# Fitting a nanobody to a DUF3343 domain-containing protein

The site on this DUF3343 domain-containing protein from Eubacteriales poses a problem of mixed chemistry. Its largely helical surface sets leucines, alanines and a tryptophan beside glutamates and a lysine, so a binder has to cover nonpolar groups without stranding charged ones away from water.

Target sequence: MAEETHTRRNFLRRDRENRCFMTFPNTTEAIKMEACCHAAGLPGRLVPVPGEITAGCGLAWMAERSWREEMEKLAENSRVIYEAVYEN

Starting binder, a 121-residue nanobody (VHH): QVQLVESGGGLVQAGDSLRLSCAASGLPLSNYLPGWFRQAPGREREFVASISAAGVVIYGTDSVKGRFAISRDNAKNTMYLQMNSLKPEDTAVYYCAARPARPEGSSERYWGQGTQVTVSS

Predicted structure:
Amino acid sequence: MAEETHTRRNFLRRDRENRCFMTFPNTTEAIKMEACCHAAGLPGRLVPVPGEITAGCGLAWMAERSWREEMEKLAENSRVIYEAVYEN
Amino acid sequence: QVQLVESGGGLVQAGDSLRLSCAASGLPLSNYLPGWFRQAPGREREFVASISAAGVVIYGTDSVKGRFAISRDNAKNTMYLQMNSLKPEDTAVYYCAARPARPEGSSERYWGQGTQVTVSS
């Protein structure tokens, strides 16, 4: 396999590993977080919880790791109940 | 071409107020999520506040919430941070930042050069 192709795969893996996931006790809180993020202009989306993470509901809010602090503060400011934030 | 320029920092005493300004050029703040960050010597940069185009504010800590107020003036392409009841713990270099809100992919922030705020007891 070509060196250039291998480097491009590693770059894409780094992008995926540059994510964080906020988990929730139930779907209501996950949907609430999505609405709050949209109103606040925070990028991200709801995704299925990655298989290695244990969560109360099957949806997590995913965004780039660089948004982690804003996500946590928005949830706290908006009284969204979340369990944890994981980085990969 | 893109520039964010902070102003309004200085040396003040505990309990005083300061107003920081961030003037943007080369990008319309209406298309970005502008905000303020700060960094004290030897500490990691911390998020202070941001304001969306819809006016939704996110605060970094409860101690900032209620003391600091962020606002924007899209016509002047400028963002402000009103800092009241300043404490020595607020001493830091304050940076304005703007980042495009994108649903996917990498999100790059544009940073200002910073303005020093020093609060003496």
């Amino acid at each position: 396999m070509a060196e250039e192709t291998h480097t491009r795969r590693n770059f894409l893996r780094r992008d995926r590993e540059n994510r964080c996931f906020m988990t929730f006790p139930n779907t209501t809180e996950a949907i609430k977080m999505e609405a709050c993020c949209h109103a606040a202009g925070l990028p991200g989306r709801l995704v299925p919880v990655p298989g290695e993470i244990t969560a109360g509901c099957g949806l997590a809010w995913m965004a780039e790791r660089s948004w982690r602090e804003e996500m946590e503060k928005l949830a706290e400011n908006s009284r969204v109940i979340y369990e944890a934030v994981y980085e990969n | 071409q893109v520039q964010l320029v902070e102003s309004g920092g200085g040396l003040v005493q505990a309990g005083d107020s300061l107003r920081l300004s961030c003037a943007a050029s080369g990008l319309p703040l209406s298309n970005y999520l502008p905000g303020w960050f700060r960094q004290a010597p030897g500490r990691e940069r911390e998020f202070v506040a941001s304001i969306s185009a819809a006016g939704v504010v996110i605060y970094g800590t409860d101690s900032v919430k209620g003391r600091f107020a962020i606002s924007r003036d899209n016509a002047k392409n400028t963002m402000y941070l009103q800092m009241n009841s300043l404490k020595p713990e607020d001493t830091a270099v304050y940076y304005c930042a703007a980042r495009p809100a994108r649903p996917e992919g990498s999100s790059e922030r544009y940073w200002g050069q910073g303005t020093q705020v020093t609060v003496s007891s």

Every structure and binding outcome here is predicted, not measured. Residues are numbered sequentially along each chain, not by an antibody scheme.

At the start, all three of the nanobody's variable loops reach the site. CDR1 meets target Trp67, CDR2 stretches from target Ala39 to Asn77, and CDR3 engages target Glu64, Ser66, Trp67 and Glu70. Each trial makes one swap in the best binder so far, the incumbent, and only improvements are carried forward.

## Trial 1: Arg99Val

Arg99Val yields a binder predicted to grip the target less firmly than the incumbent. In CDR3, Arg99 hydrogen-bonds to target Ser66, lies against Trp67 and forms a salt bridge with Glu70. Valine has neither the reach nor the charge to do this, which probably explains the loss, though the variant cannot be placed reliably on the target.

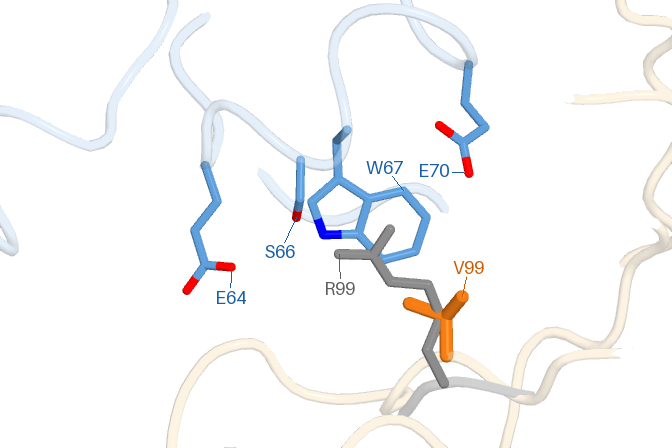
Arg99Val laid onto the earlier pose, with the old side chain gray, the new one orange, and target Glu64, Ser66, Trp67 and Glu70 blue. These views use one predicted model apiece and draw its polar contacts as dashes; the text goes by what most predictions agree on, which may be fewer bonds.

## Trial 2: Ser106Arg

Once Ser106Arg is introduced, the modelled interaction weakens. Ser106, in CDR3, hydrogen-bonds through its backbone to target Glu64. Arginine might seem a natural partner for that acid, but no dependable binding arrangement emerges. A long, positive side chain may disturb the loop or be repelled by nearby target arginines.

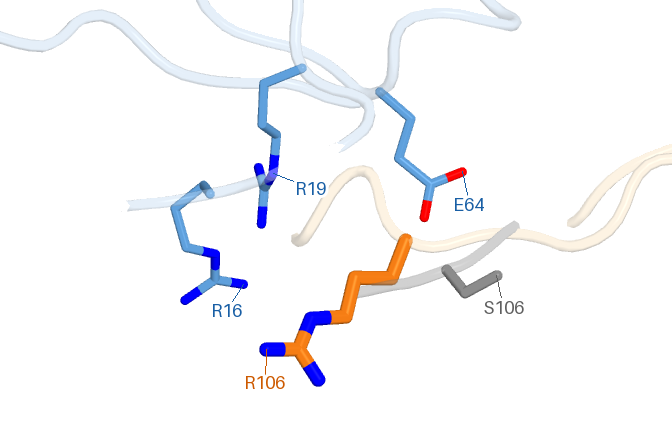
Ser106Arg with target Arg16, Arg19 and Glu64.

## Trial 3: Arg99Asn

With Arg99Asn, the binder likely ranks below the incumbent. Asparagine can form hydrogen bonds, but it is short and neutral and cannot replace the salt bridge to target Glu70. Its own contacts are uncertain, but polarity alone appears insufficient here.

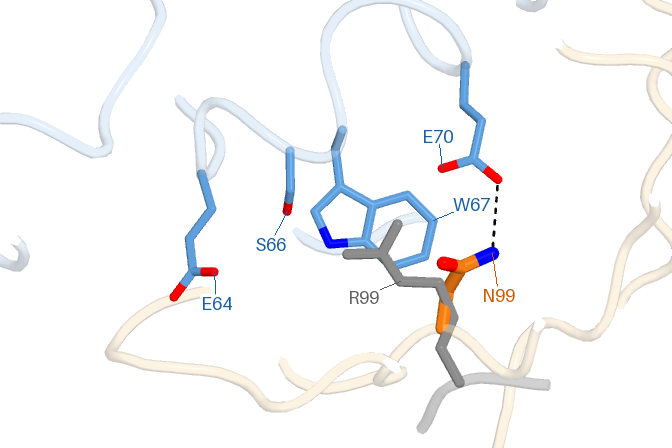
Arg99Asn with target Glu64, Ser66, Trp67 and Glu70.

## Trial 4: Glu104Ser

For Glu104Ser, predicted affinity is similar to the incumbent's. Glu104 in CDR3 only grazes target Arg45, and serine makes no lasting contact, so there seems little to lose. Binder Pro103 gains contact with target Pro43 without a net benefit, and the swap is not kept.

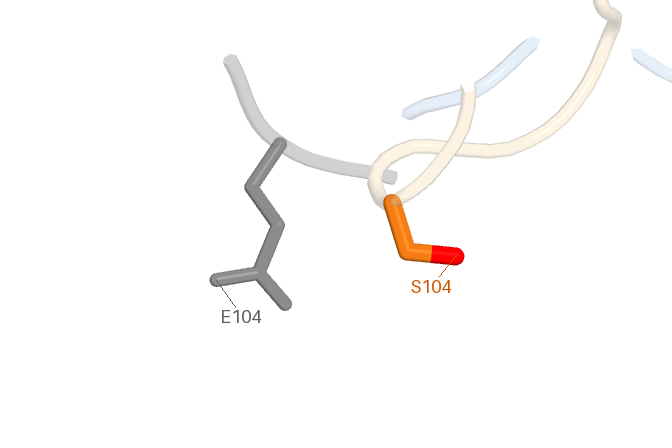
Glu104Ser, with the old binder laid onto the new pose and no target residue close enough to draw.

## Trial 5: Arg102His

The binder with Arg102His is expected to bind about as avidly as the incumbent. Arg102 in CDR3 brushes target Pro43 and Gly44, while histidine finds no steady partner. Binder Pro103 again meets target Pro43, but framework Phe47 loses its backbone hydrogen bond to target Glu69 and its contact with Lys73. The starting design stays.

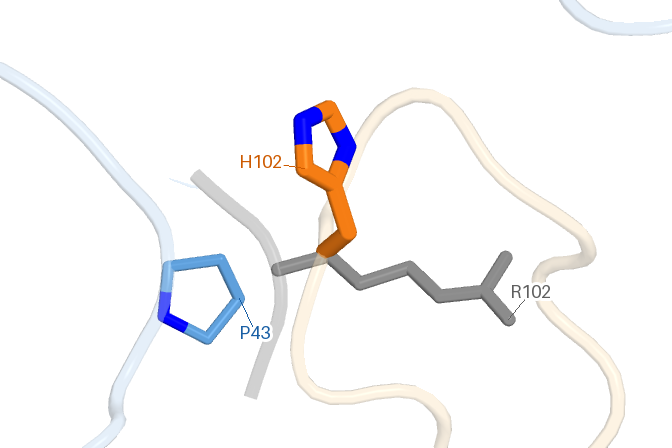
Arg102His beside target Pro43.

## Trial 6: Ser106Lys

Introduced into the incumbent, Ser106Lys produces a predicted loss in binding. The variant's placement is too uncertain to tell whether the backbone bond to target Glu64 survives. Lysine echoes arginine, suggesting that long, positive side chains suit this position poorly.

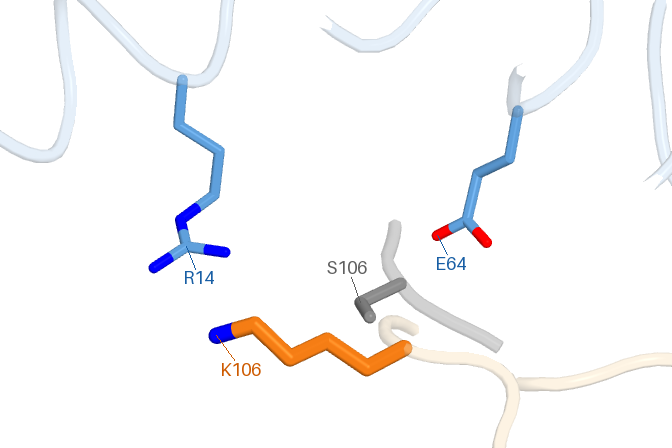
Ser106Lys with target Arg14 and Glu64.

## Trial 7: Ser52Leu

Ser52Leu yields a binder predicted to grip the target far more firmly than the incumbent. Ser52 in CDR2 hydrogen-bonds to the backbone of target Ala39 and touches Ala40. Leucine gives up that bond but rests against target Ala40, Leu42, Glu70 and Leu74, plausibly filling a mostly nonpolar patch that serine is too small to cover.

The binder also shifts. Its Ala53 meets target Gly41, and its Ala54 settles against target Ala40 with a hydrogen bond between their backbones. Binder Phe47 loses its bond to target Glu69, and binder Val56 and Ile58 leave target Ala39 and Leu42, respectively. Leu52 is carried forward.

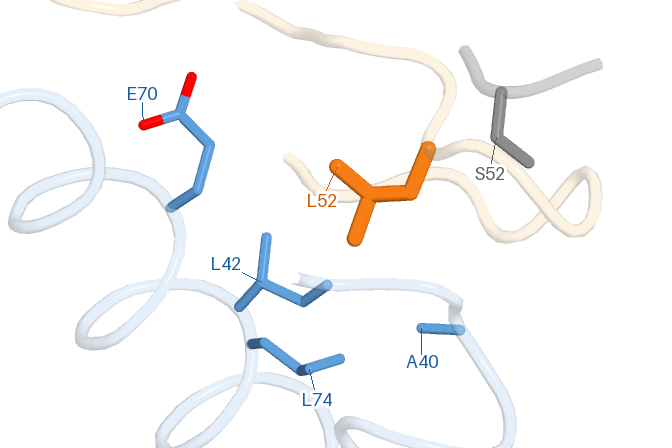
Ser52Leu with target Ala40, Leu42, Glu70 and Leu74, the old binder laid onto the new pose.

## Trial 8: Tyr59Leu

Once Tyr59Leu is introduced, the computed interaction weakens sharply. Tyr59 in CDR2 hydrogen-bonds to target Asn77 through its backbone, which leucine could also do, yet the variant finds no reliable placement. The contacts do not explain this; the ring may help hold the binder's local structure.

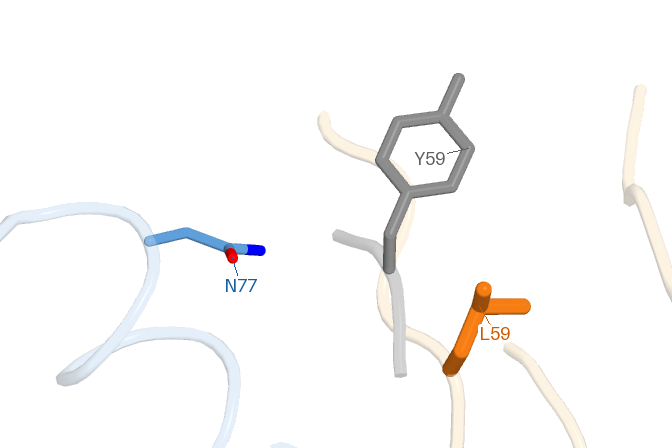
Tyr59Leu beside target Asn77.

## Trial 9: Pro100Val

With Pro100Val, the binder likely ranks far below the incumbent. Pro100 in CDR3 only skims target Trp67, and the valine variant gives no trustworthy complex. So light a contact hardly accounts for the loss. Proline restricts the backbone and may help position neighbouring Arg99.

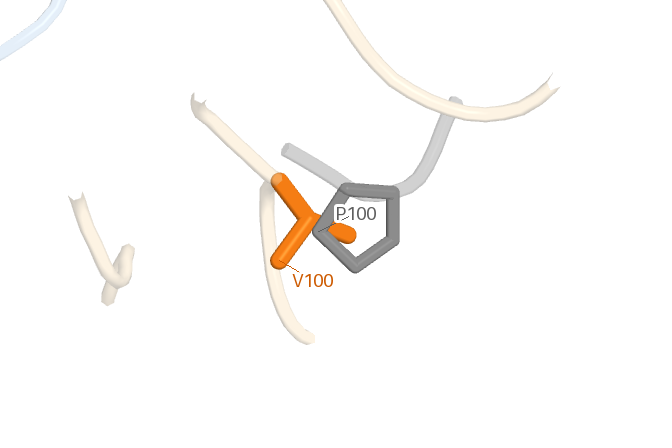
Pro100Val, with no target residue near enough to show.

## Trial 10: Arg99Tyr

For Arg99Tyr, predicted affinity is far lower than the incumbent's. Arg99 now bonds to both the backbone and side chain of target Ser66 while still engaging Trp67 and Glu70. Tyrosine could in principle stack on tryptophan, but no convincing arrangement appears. Like valine and asparagine, it lacks the positive charge, a plausible common cause.

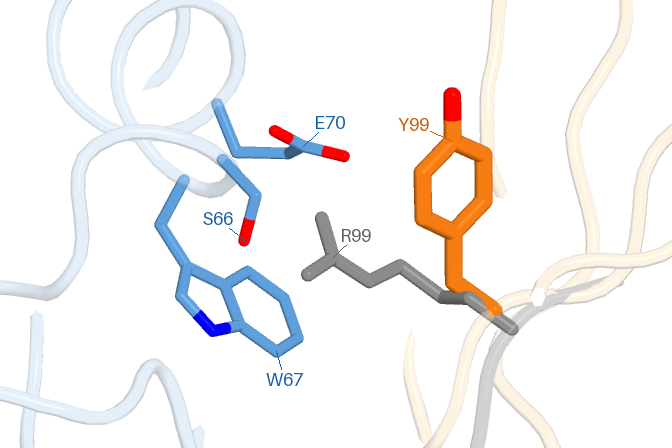
Arg99Tyr laid onto the earlier pose, with target Ser66, Trp67 and Glu70.

## Trial 11: Arg109Tyr

The binder with Arg109Tyr is expected to bind far less avidly than the incumbent. Arg109 in CDR3 supplies another salt bridge to target Glu70. Neutral tyrosine cannot, and the variant's position on the target is unresolved. The glutamate appears to favor having both binder arginines as partners.

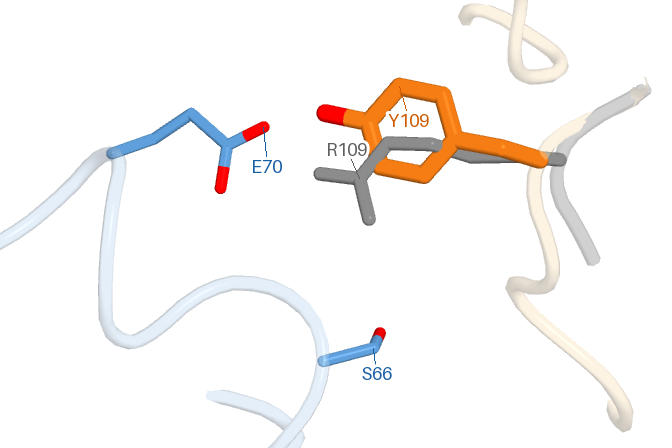
Arg109Tyr laid onto the earlier pose, with target Ser66 and Glu70.

## Trial 12: Ser106Pro

Introduced into the incumbent, Ser106Pro produces a predicted gain in binding. By now Ser106 has no stable contact with the target, and proline shows none in this trial either, so contacts do not explain the gain. Unlike flexible arginine and lysine, proline may steady CDR3 in a useful shape. Pro106 joins Leu52 in the incumbent.

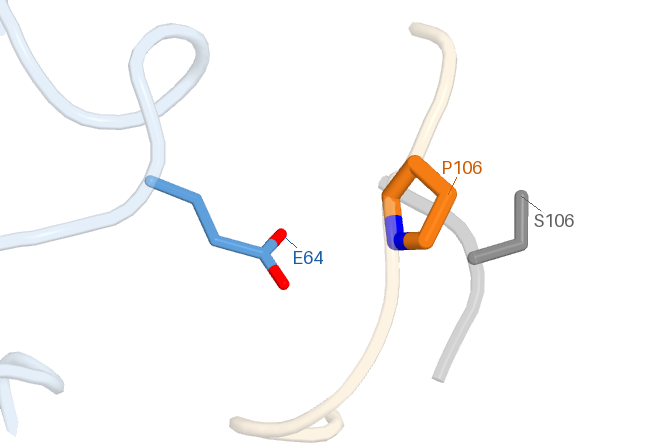
Ser106Pro near target Glu64.

## Trial 13: Arg109Tyr

Repeated with Pro106 present, Arg109Tyr yields a binder predicted to grip far less firmly than the incumbent. This time the tyrosine can be placed, and it hydrogen-bonds to target Glu70. A neutral hydrogen bond is apparently a poor substitute for the salt bridge.

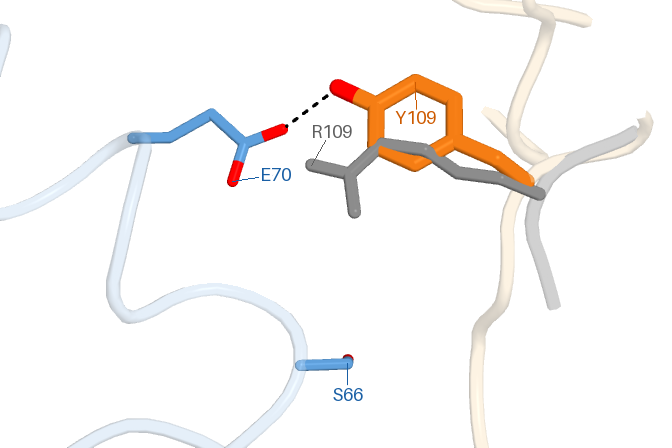
Arg109Tyr with target Ser66 and Glu70.

## Trial 14: Gly105His

Once Gly105His is introduced, the modelled interaction weakens. The backbone of Gly105 in CDR3 hydrogen-bonds to target Glu64, which histidine merely grazes. Glycine may allow a backbone shape that presents this bond. A new salt bridge from binder Asp62 to target Arg79 does not make up the difference.

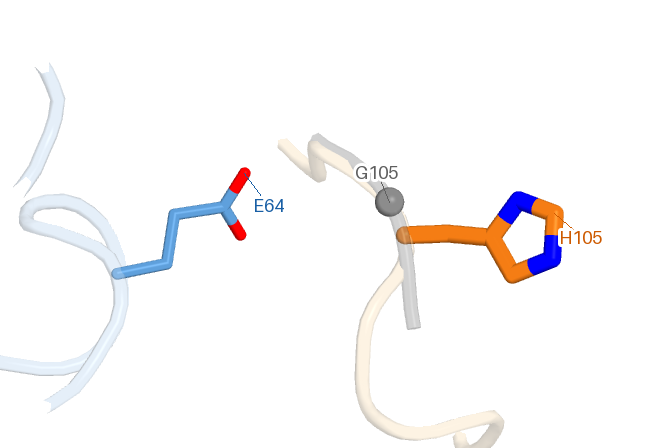
Gly105His beside target Glu64.

## Trial 15: Pro103Phe

With Pro103Phe, the binder likely ranks below the incumbent. Pro103 in CDR3 sits against target Pro43, whereas phenylalanine makes only glancing contact with target Pro43, Glu64 and Trp67. The compact ring seems to fit better, and it may also stiffen the loop.

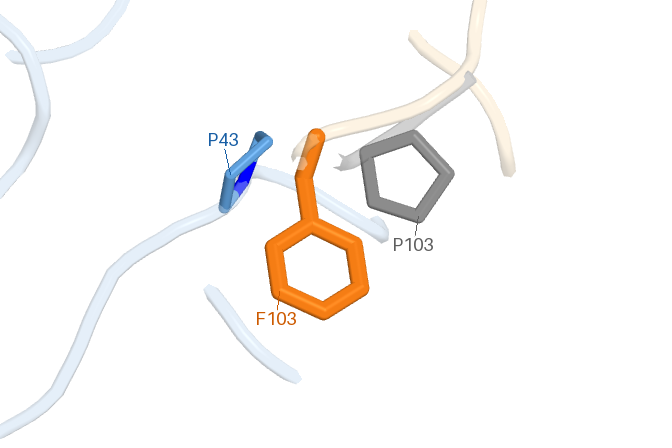
Pro103Phe beside target Pro43.

## Trial 16: Pro100Ala

For Pro100Ala, predicted affinity is lower than the incumbent's. Both residues touch target Trp67 only lightly, so contacts offer no explanation. With both valine and the smaller alanine losing ground, proline's backbone constraint is a likelier reason than side-chain size.

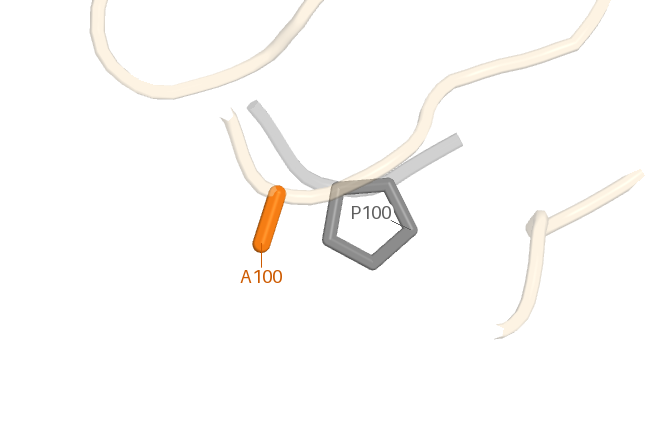
Pro100Ala, with no target residue close enough to draw.

## Trial 17: Leu33Tyr

The binder with Leu33Tyr is expected to bind far less avidly than the incumbent. Leu33 in CDR1 lies against target Trp67; tyrosine keeps that contact and adds a hydrogen bond to the backbone of target Gly41. Binder Ser107 also gains a bond to target Glu64.

However, binder Leu52 loses contact with target Glu70 and Leu74, and binder Ala53 trades packing against target Gly41 for Ala40. The larger ring may unseat CDR2, costing more than the new hydrogen bonds return.

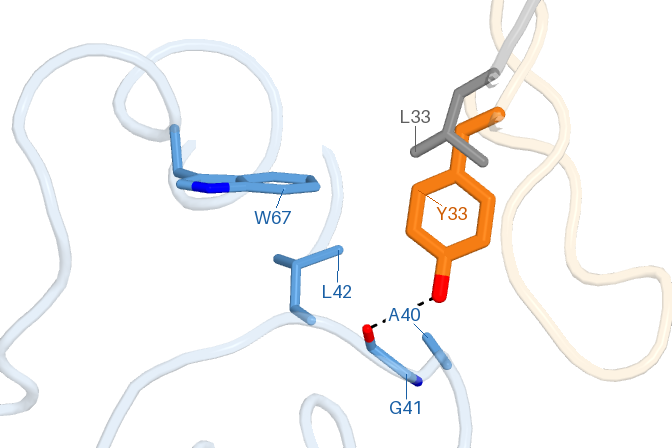
Leu33Tyr with target Ala40, Gly41, Leu42 and Trp67.

## Trial 18: Ala53Pro

Introduced into the incumbent, Ala53Pro produces a predicted gain in binding. At this stage Ala53 in CDR2 touches target Gly41 and shares a backbone hydrogen bond with Ala40. Proline keeps the contact but loses the bond, while framework Phe37 comes to rest against target Glu69. That added packing, or a stiffer loop beside Leu52, may outweigh the loss. Pro53 is carried forward.

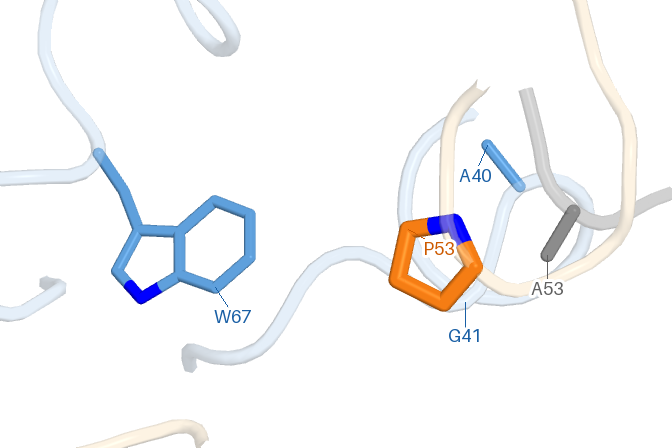
Ala53Pro with target Ala40, Gly41 and Trp67.

## Trial 19: Leu52Phe

Leu52Phe yields a binder predicted to grip less firmly than the incumbent. Phenylalanine retains leucine's contacts with target Ala40, Leu42 and Glu70 but misses Leu74. Binder Leu33 gains contact with target Glu70, while binder Phe37 and Phe47 leave target Glu69 and binder Pro53 leaves target Gly41. Serine seems too small for this patch and phenylalanine too bulky or flat.

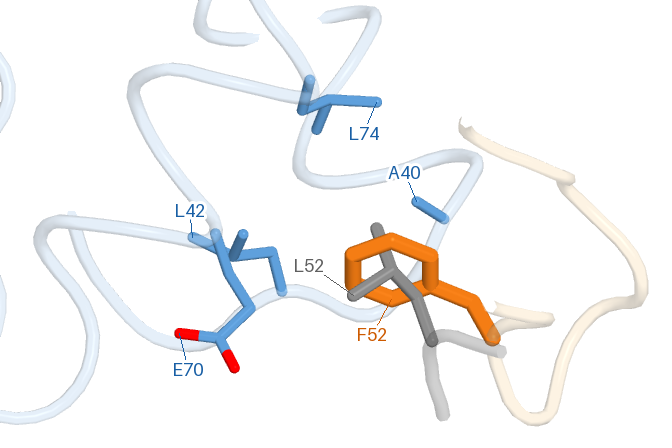
Leu52Phe with target Ala40, Leu42, Glu70 and Leu74.

## The final design: Ser52Leu + Ala53Pro + Ser106Pro

The best design overall is Ser52Leu + Ala53Pro + Ser106Pro. It is predicted to bind far better than the starting nanobody, and its interface is modelled with confidence.

Final sequence: QVQLVESGGGLVQAGDSLRLSCAASGLPLSNYLPGWFRQAPGREREFVASILPAGVVIYGTDSVKGRFAISRDNAKNTMYLQMNSLKPEDTAVYYCAARPARPEGPSERYWGQGTQVTVSS

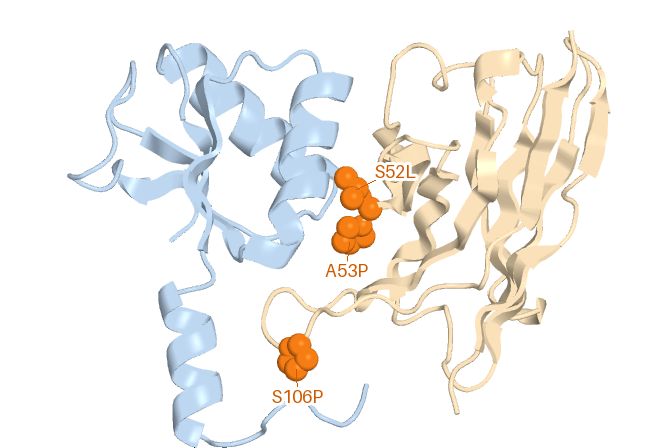
The whole final complex, with the target pale blue, the binder pale orange and the side chains that differ from the start as orange spheres.

## What this target wants from a binder

In CDR2, the predictions favor a medium-sized, branched nonpolar side chain at position 52, where leucine spans target Ala40, Leu42, Glu70 and Leu74, followed by proline at 53. Binder Ala54, Val56 and Ile58, with framework Phe37 and Phe47, extend this surface, though no swap tests them. Tyrosine is preferred to leucine at binder position 59, and leucine to tyrosine at 33, against target Trp67.

In CDR3, they favor arginine at both 99 and 109, paired with target Glu70. They also favor residues that shape the loop: Pro100, Pro103 against target Pro43, Gly105 bonded to target Glu64, and Pro106, which meets target Phe11 in the final model. Binder positions 102 and 104 each tolerate the one swap tried.

The predictions argue against neutral replacements for Arg99 or Arg109, long positive side chains at 106, replacing Pro100, and aromatic bulk at 33, 52, 103 or 105. Light or backbone-only contact does not make a binder residue safe to change, and a new hydrogen bond has to be weighed against the packing it displaces.